Researcher: The target is an Activator of Hsp90 ATPase 1 family protein from Actinomycetes: MTTVRHRLTGSIEVALPPAQAFRLFTPRGEQDWVDGWVPHFPDNPDDDTQPGTVFETNAHGEHTVWVVLDREPGRAISYARTTVGNRAGTVAVLLREAPGGSTVTVSYDLTALSESGRAELDAFAAGYPAFLKSWHDTIRAKITGPQPDNPNIAA

The starting design is a 90-residue minibinder: DVNFEDMSEDELFDFFARRFMRRMRERGLDDDVDEYLASFRDIFNIFRRAMRRIDDDDDDDDDDDGDDLRKELIDALAAALRSLLGGSMI

In silico complex, binder last:
């Protein structure tokens, strides 16, 4: 039996307090650590987390329309999203204070809309712990930043 | 870009495994790699089983349909592996 809907939840630790870590999971803030993430806002809002905000992404050859569903600054943000003909659903990010920074819980509720979408979603579900580990490792590297090796070469 | 039509399952595995490991190194994801590699194998096996179902369900009624579905699955595999290693929210 092949499942067309997956509900996935997991957590990572982020070495920033919730008020600071929250930005990493906003539409514009993900640009700080996600390669190829370029949100396109039709109305170019000042506040990219206002519920009802619409943006589009074209990461990795995949066109996705996003709508901000809800936000509680420093605590939570959620989205609806659709990749037409492939999958649709919601993404929710919850933050709570923890020793050393924040515990960030990331939840997906996605439904496949095609056979290839089902295969992709099955893969996402099977690899979800590694997916979250990649977020953790990438964010940690971004927060700490590499030391400059040689400034004359970096130009 | 790459023509996957002529690759066997073993050739596909080797191709994607090399690219996956290269991307891990490029992203600095080389600490505790066992979880990443286990996920790569699990993901590849999902697509391998799906491709085998296409071969099993192909009653020789239309060879073009089977090739198109296989191509879609391989493209989906590539997308899933890109997303796993620090891709966007999906």
């Amino acid at each position: 039996m092949t499942t067309v809907r997956h509900r996935l939840t997991g957590s990572i630790e982020v070495a920033l307090p919730p008020a600071q870590a929250f930005r990493l999971f906003t539409p514009r803030g993900e640009q700080d650590w996600v390669d190829g993430w370029v949100p396109h806002f039709p109305d170019n809002p000042d506040d990219d987390t206002q519920p009802g905000t619409v943006f589009e992404t074209n990461a990795h050859g995949e066109h996705t329309v996003w709508v901000v569903l809800d936000r509680e600054p420093g605590r939570a943000i959620s989205y609806a999203r659709t990749t037409v003909g492939n999958r649709a659903g919601t993404v929710a990010v919850l933050l709570r204070e923890a020793p050393g920074g924040s515990t960030v819980t990331v939840s997906y509720d996605l439904t496949a809309l095609s056979e290839s979408g089902r295969a992709e979603l099955d893969a996402f579900a099977a690899g979800y712990p590694a997916f979250l580990k990649s977020w953790h490792d990438t964010i940690r590297a971004k927060i700490t930043g590499p030391q400059p090796d040689n400034p004359n070469i970096a130009a | 870009d790459v023509n996957f039509e002529d690759m066997s399952e073993d050739e596909l595995f080797d191709f994607f495994a090399r690219r996956f490991m290269r991307r891990m190194r490029e992203r600095g994801l080389d600490d505790d790699v066992d979880e990443y590699l286990a996920s790569f194998r699990d993901i590849f096996n999902i697509f391998r089983r799906a491709m085998r179902r296409i071969d099993d369900d192909d009653d020789d009624d239309d060879d073009d349909d089977g090739d198109d579905l296989r191509k879609e699955l391989i493209d989906a595999l590539a997308a899933a592996l890109r997303s796993l290693l620090g891709g966007s929210m999906i």

Where does it sit?

Modeller: Binder helices 2 and 3 lie along the target's helical stretch from Ala119 to Thr138, and the binder's tail reaches target aromatics including Trp37, Trp66 and Tyr108. All structures and outcomes here are computed predictions, untested by experiment.

Researcher: What is the verdict on p.Val33Asp?

Modeller: Neutral, as predicted. Val33, on binder helix 2, has no steady contact, while aspartate forms a salt bridge with target Lys133. The new charge pair brings no clear advantage, so the starting design remains the current lead.

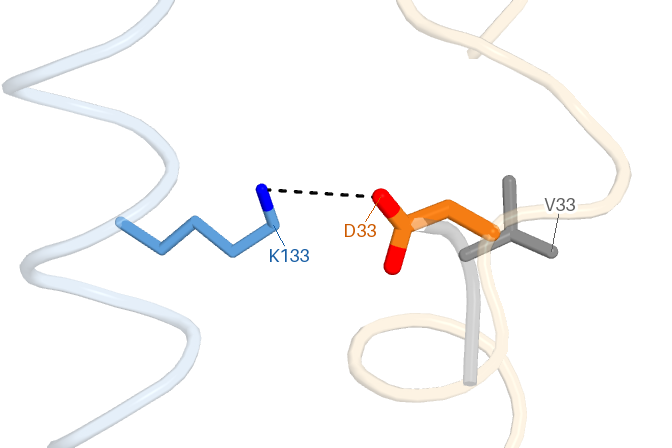
Mutation p.Val33Asp beside target Lys133, with the old side chain gray, the new one orange and the target blue. The close-ups each come from a single predicted structure, whose polar contacts are dashed; the text follows the consensus of the predictions, so the two can differ.

Researcher: Would p.Ala50Asp disrupt binding?

Modeller: No, it is predicted to enhance binding, and it joins the current lead. Alanine at this helix 2 position makes no lasting contact. Aspartate forms a salt bridge with target Arg118, which plausibly outweighs its proximity to the like charge of target Glu115.

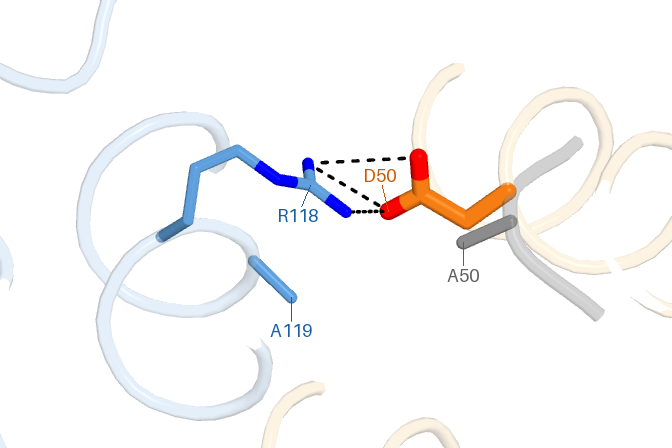
Mutation p.Ala50Asp with target Arg118 and Ala119.

Researcher: Is p.Ile46Phe a gain, a loss or neutral for binding?

Modeller: A large predicted loss. Binder Ile46, on helix 2, rests against target Asp122, but with phenylalanine the binder cannot be placed reliably. The ring may be too bulky to fit between the helices.

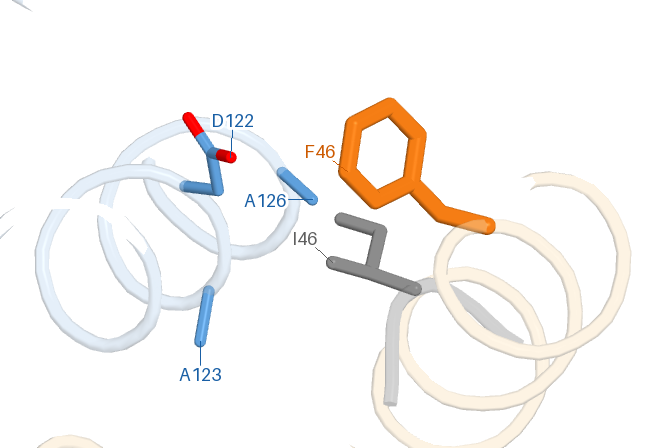
Mutation p.Ile46Phe with target Asp122, Ala123 and Ala126.

Researcher: What is the verdict on p.Ile46Val, p.Arg82Tyr and p.Ser88Gly together?

Modeller: Beneficial in the prediction, and all three enter the current lead. Valine keeps the contact with target Asp122, and tyrosine on helix 3 lies against target His60 as arginine did. In the tail, serine grazes target Val34 and Phe131, while glycine also brushes Glu30, Trp33, Tyr108 and Trp135. Binder Met89 gains a backbone hydrogen bond to target Glu30. Glycine's flexibility may help the tail settle, but this trial cannot credit any single mutation.

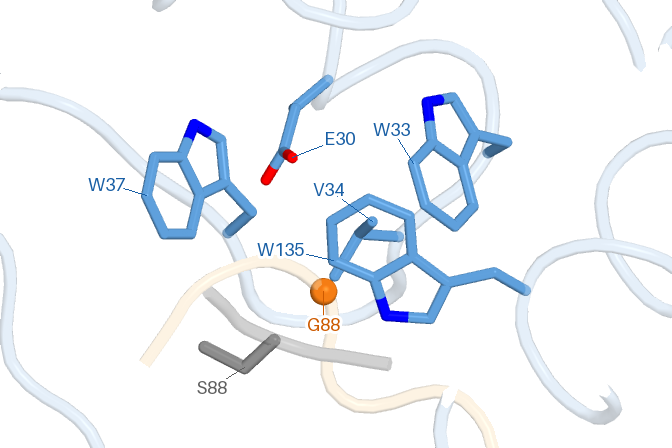
Mutation p.Ser88Gly with target Glu30, Trp33, Val34, Trp37 and Trp135.

Researcher: Would p.Ile90Gln disrupt binding?

Modeller: No, predicted binding looks undisturbed, and the current lead stays. The binder's terminal residue trades packing against target Tyr108 and Phe124 for Phe131. Its backbone still hydrogen bonds to target Arg81 and Tyr108, which may explain why a polar side chain is tolerated.

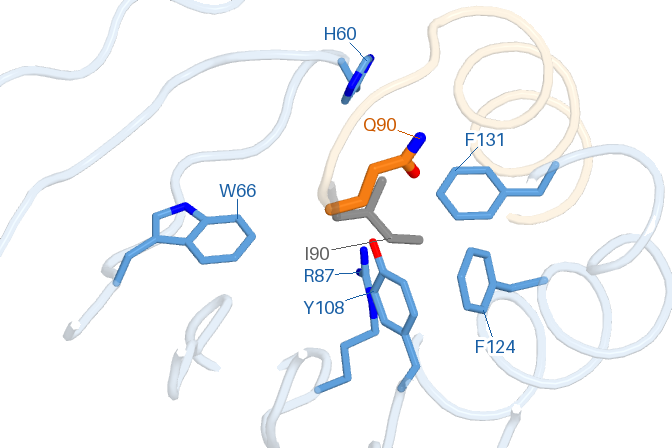
Mutation p.Ile90Gln with target residues including Tyr108, Phe124 and Phe131.

Researcher: How would you label the combination of p.Leu29Thr, p.Glu35Tyr and p.Glu72Gln?

Modeller: Neutral for predicted binding, so none is kept. Loop residue 29 only skims the target either way. On helix 2, tyrosine gives up the salt bridge to target Lys133 but lies against that lysine and Ala130. On helix 3, glutamine loosens the contact with target Ser116. Small effects could be cancelling out.

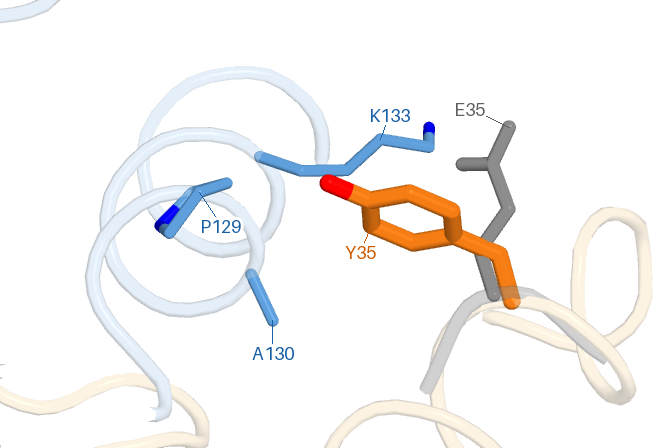
Mutation p.Glu35Tyr with target Pro129, Ala130 and Lys133.

Researcher: And the verdict on p.Glu35Asp?

Modeller: Predicted to be neutral, and not adopted. The shorter acid still touches target Lys133 but loses the salt bridge, suggesting that this charge pair is dispensable.

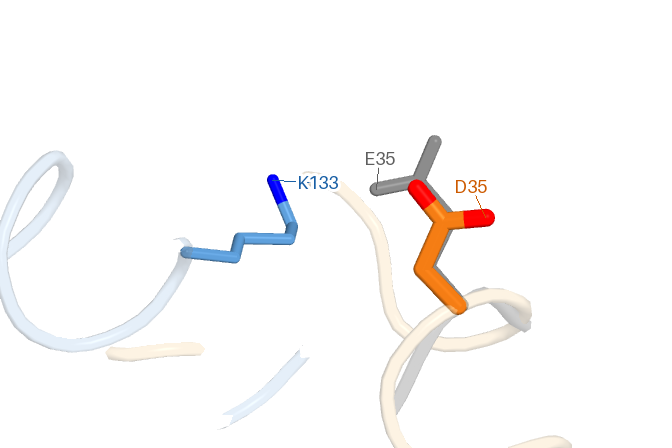
Mutation p.Glu35Asp with target Lys133.

Researcher: Would p.Leu84Trp disrupt binding?

Modeller: Yes, predicted binding is severely disrupted. Binder Leu84, on helix 3, sits against target Gly127, Ala130 and Phe131, and its backbone hydrogen bonds to target Ser134. Tryptophan loses both the Gly127 contact and that bond. Glycine and alanine let a neighbouring helix come close, and a large indole probably prevents that approach.

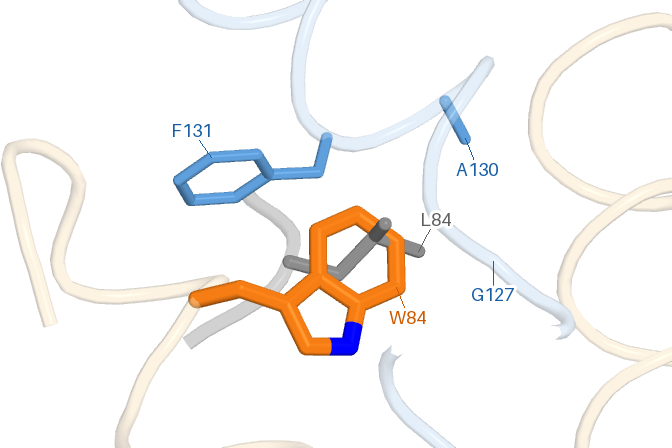
Mutation p.Leu84Trp with target Gly127, Ala130 and Phe131.

Researcher: Gain, loss or neutral for p.Tyr36Phe, p.Tyr82Ile and p.Ile90Thr together?

Modeller: A large predicted loss, with no dependable bound arrangement. In the current lead, Tyr36 on helix 2 hydrogen bonds to target Asp137 and the backbone of target Lys133 and Ser134, and phenylalanine lacks the hydroxyl for this. The other mutations remove the ring beside target His60 and shrink the side chain against target Tyr108 and Phe124. The missing hydroxyl is a reasonable suspect, but its effect is not isolated.

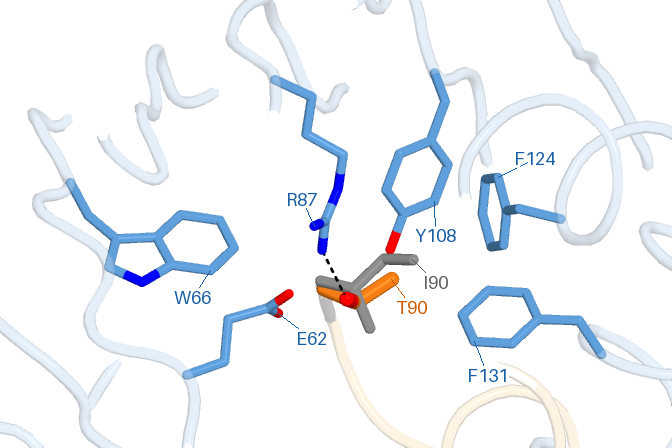
Mutation p.Ile90Thr with target residues including Trp66, Tyr108 and Phe124.

Researcher: What is the verdict on p.Ala80Leu?

Modeller: Detrimental, as modelled. Alanine on helix 3 lightly touches target Glu120, Ala123 and Phe124. Leucine presses against the latter two, but binder Ile43, Ala76 and Leu84 each lose some packing. The added bulk seems to wedge its neighbours away from the target.

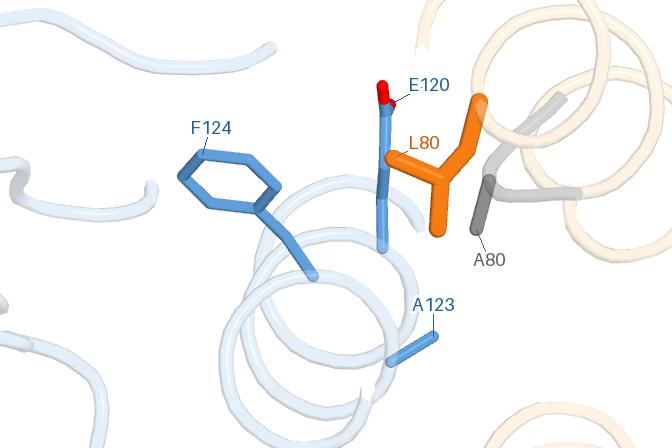
Mutation p.Ala80Leu with target Glu120, Ala123 and Phe124.

Researcher: Would p.Ile43Ala disrupt binding?

Modeller: Yes, the predicted disruption is large, and the binder's placement becomes uncertain. Ile43, on binder helix 2, covers target Ala123, Ala126 and Gly127. Alanine is probably too short to reach such small residues, leaving that nonpolar patch uncovered.

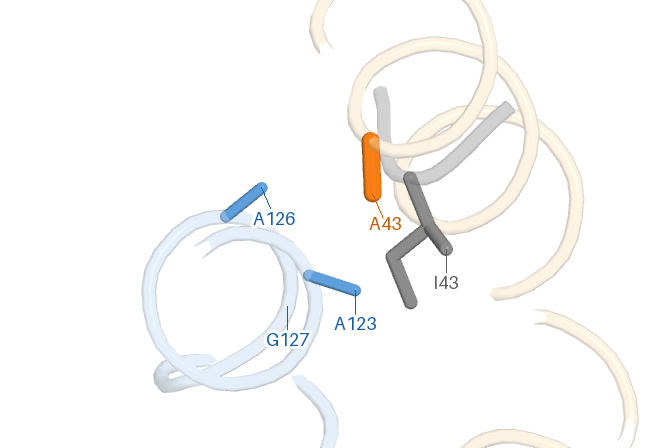
Mutation p.Ile43Ala laid onto the earlier design's pose, with target Ala123, Ala126 and Gly127.

Researcher: How would you label p.Leu85Tyr?

Modeller: A predicted loss. Both side chains at this loop position merely graze target Ser134. Neighbouring binder Leu84 loses its contact with target Gly127, but the contacts at position 85 itself do not explain the result.

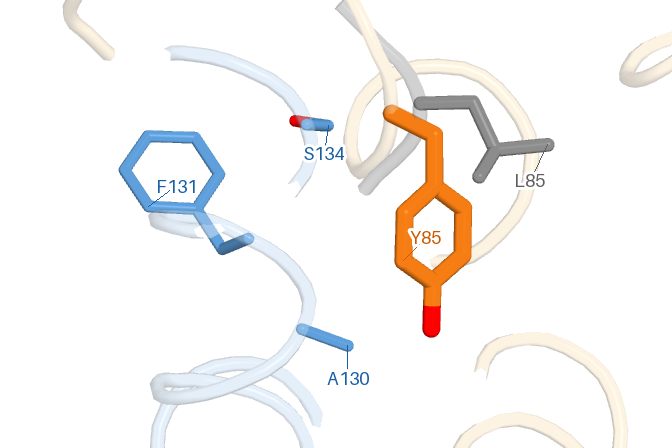
Mutation p.Leu85Tyr with target Ala130, Phe131 and Ser134.

Researcher: What is the verdict on p.Leu84Val?

Modeller: Predicted to be beneficial, and it joins the current lead. Valine keeps the contacts with target Gly127 and Ala130 and the backbone bond to Ser134, while exchanging target Phe131 for Phe124. Binder Val46 now reaches target Ala123, and the backbone of binder Asp31 bonds to target Lys133. Taken with the tryptophan trial, this suggests that a compact side chain lets the helices seat better.

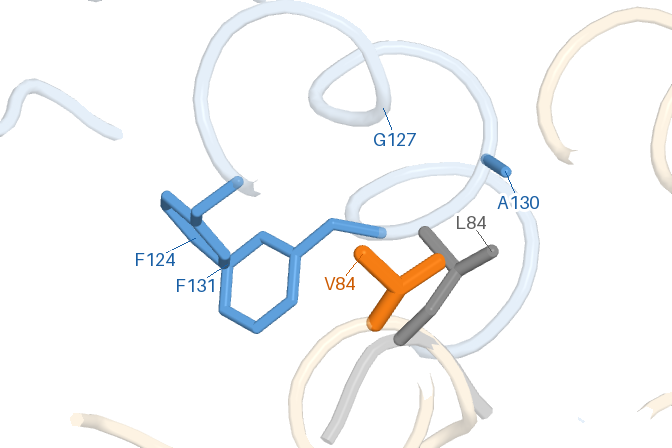
Mutation p.Leu84Val with target Phe124, Gly127, Ala130 and Phe131.

Researcher: Would p.Arg53Ile disrupt binding?

Modeller: No, modelled binding looks undisturbed. Arg53, on binder helix 2, lies near the like charge of target Arg118, whereas isoleucine makes no steady contact. Removing the apparent repulsion brings no clear benefit, so arginine stays.

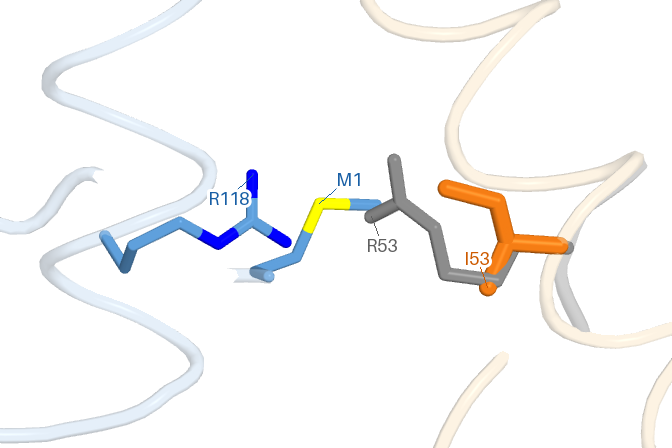
Mutation p.Arg53Ile with target Met1 and Arg118.

Researcher: Is p.Ser83Asn a gain, a loss or neutral?

Modeller: Neutral by prediction, and serine stays. Either residue on helix 3 lies against target Phe124, and asparagine adds a hydrogen bond to target Glu120. That bond may do little more than replace bonds to water.

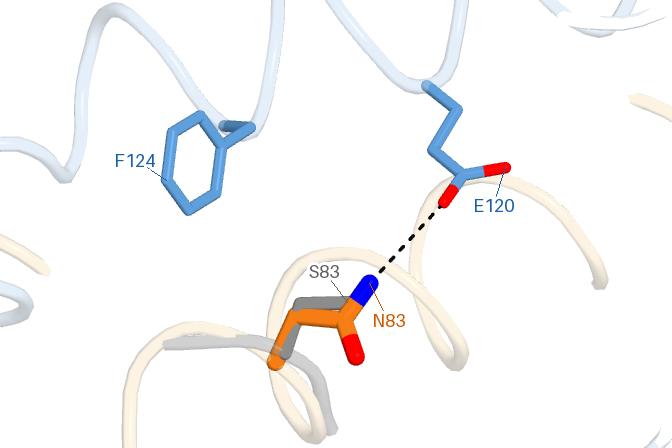
Mutation p.Ser83Asn with target Glu120 and Phe124.

Researcher: What is the verdict on p.Leu29Phe?

Modeller: Neutral as computed, leaving the current lead unchanged. In this loop, phenylalanine turns leucine's glancing contacts with target Ser134 and Asp137 into firmer packing. However, binder Asp31 loses its backbone bond to target Lys133 and binder Val84 parts from target Phe124, perhaps offsetting the gain.

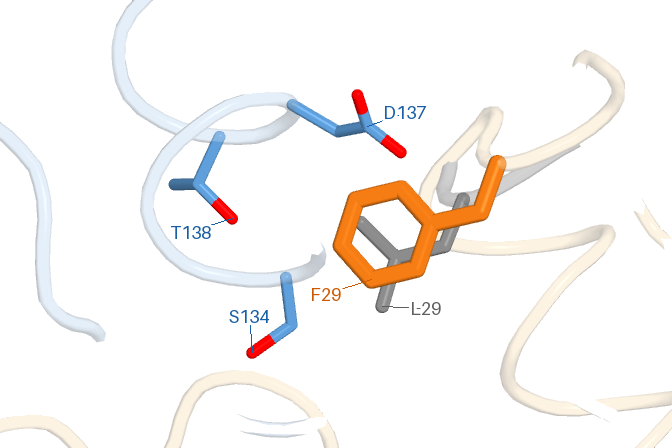
Mutation p.Leu29Phe with target Ser134, Asp137 and Thr138.

Researcher: Which design is best overall?

Modeller: The one carrying p.Ile46Val, p.Ala50Asp, p.Arg82Tyr, p.Leu84Val and p.Ser88Gly. It is predicted to be far better than the start, with a confidently modelled interface: DVNFEDMSEDELFDFFARRFMRRMRERGLDDDVDEYLASFRDIFNVFRRDMRRIDDDDDDDDDDDGDDLRKELIDALAAALYSVLGGGMI

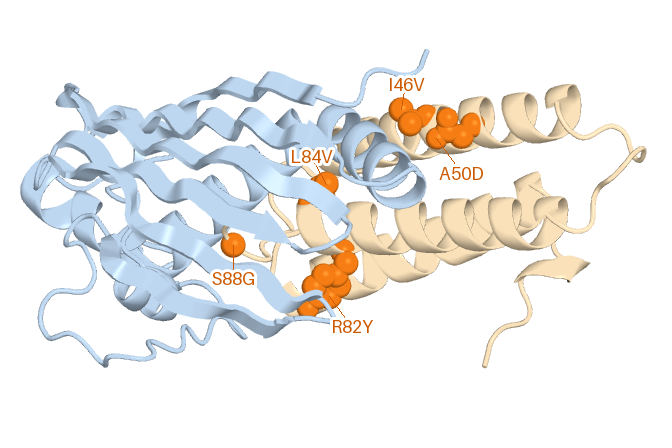
The final complex, with the target pale blue, the binder pale orange and the side chains that differ from the start as orange spheres.

Researcher: What does this target want from a binder?

Modeller: The predictions favor closely sized nonpolar side chains against the target helix around Ala123, Gly127 and Ala130. On the binder, that means isoleucine at 43, valine or isoleucine at 46, alanine at 80 and valine at 84. They also favor aspartate at 50, facing target Arg118.

The best design keeps binder Tyr36 hydrogen bonded to target Asp137, binder Tyr82 against target His60, and binder Met89 among the target's aromatics, though none is varied alone. At binder position 90, the backbone bonds to target Arg81 and Tyr108 persist with isoleucine or glutamine.

The predictions argue against bulk at binder positions 46, 80 and 84, alanine at 43 and tyrosine at 85. Extra contacts at 29, 33 or 83 bring little predicted benefit, so fit along the central helix appears to matter more than adding interactions around it.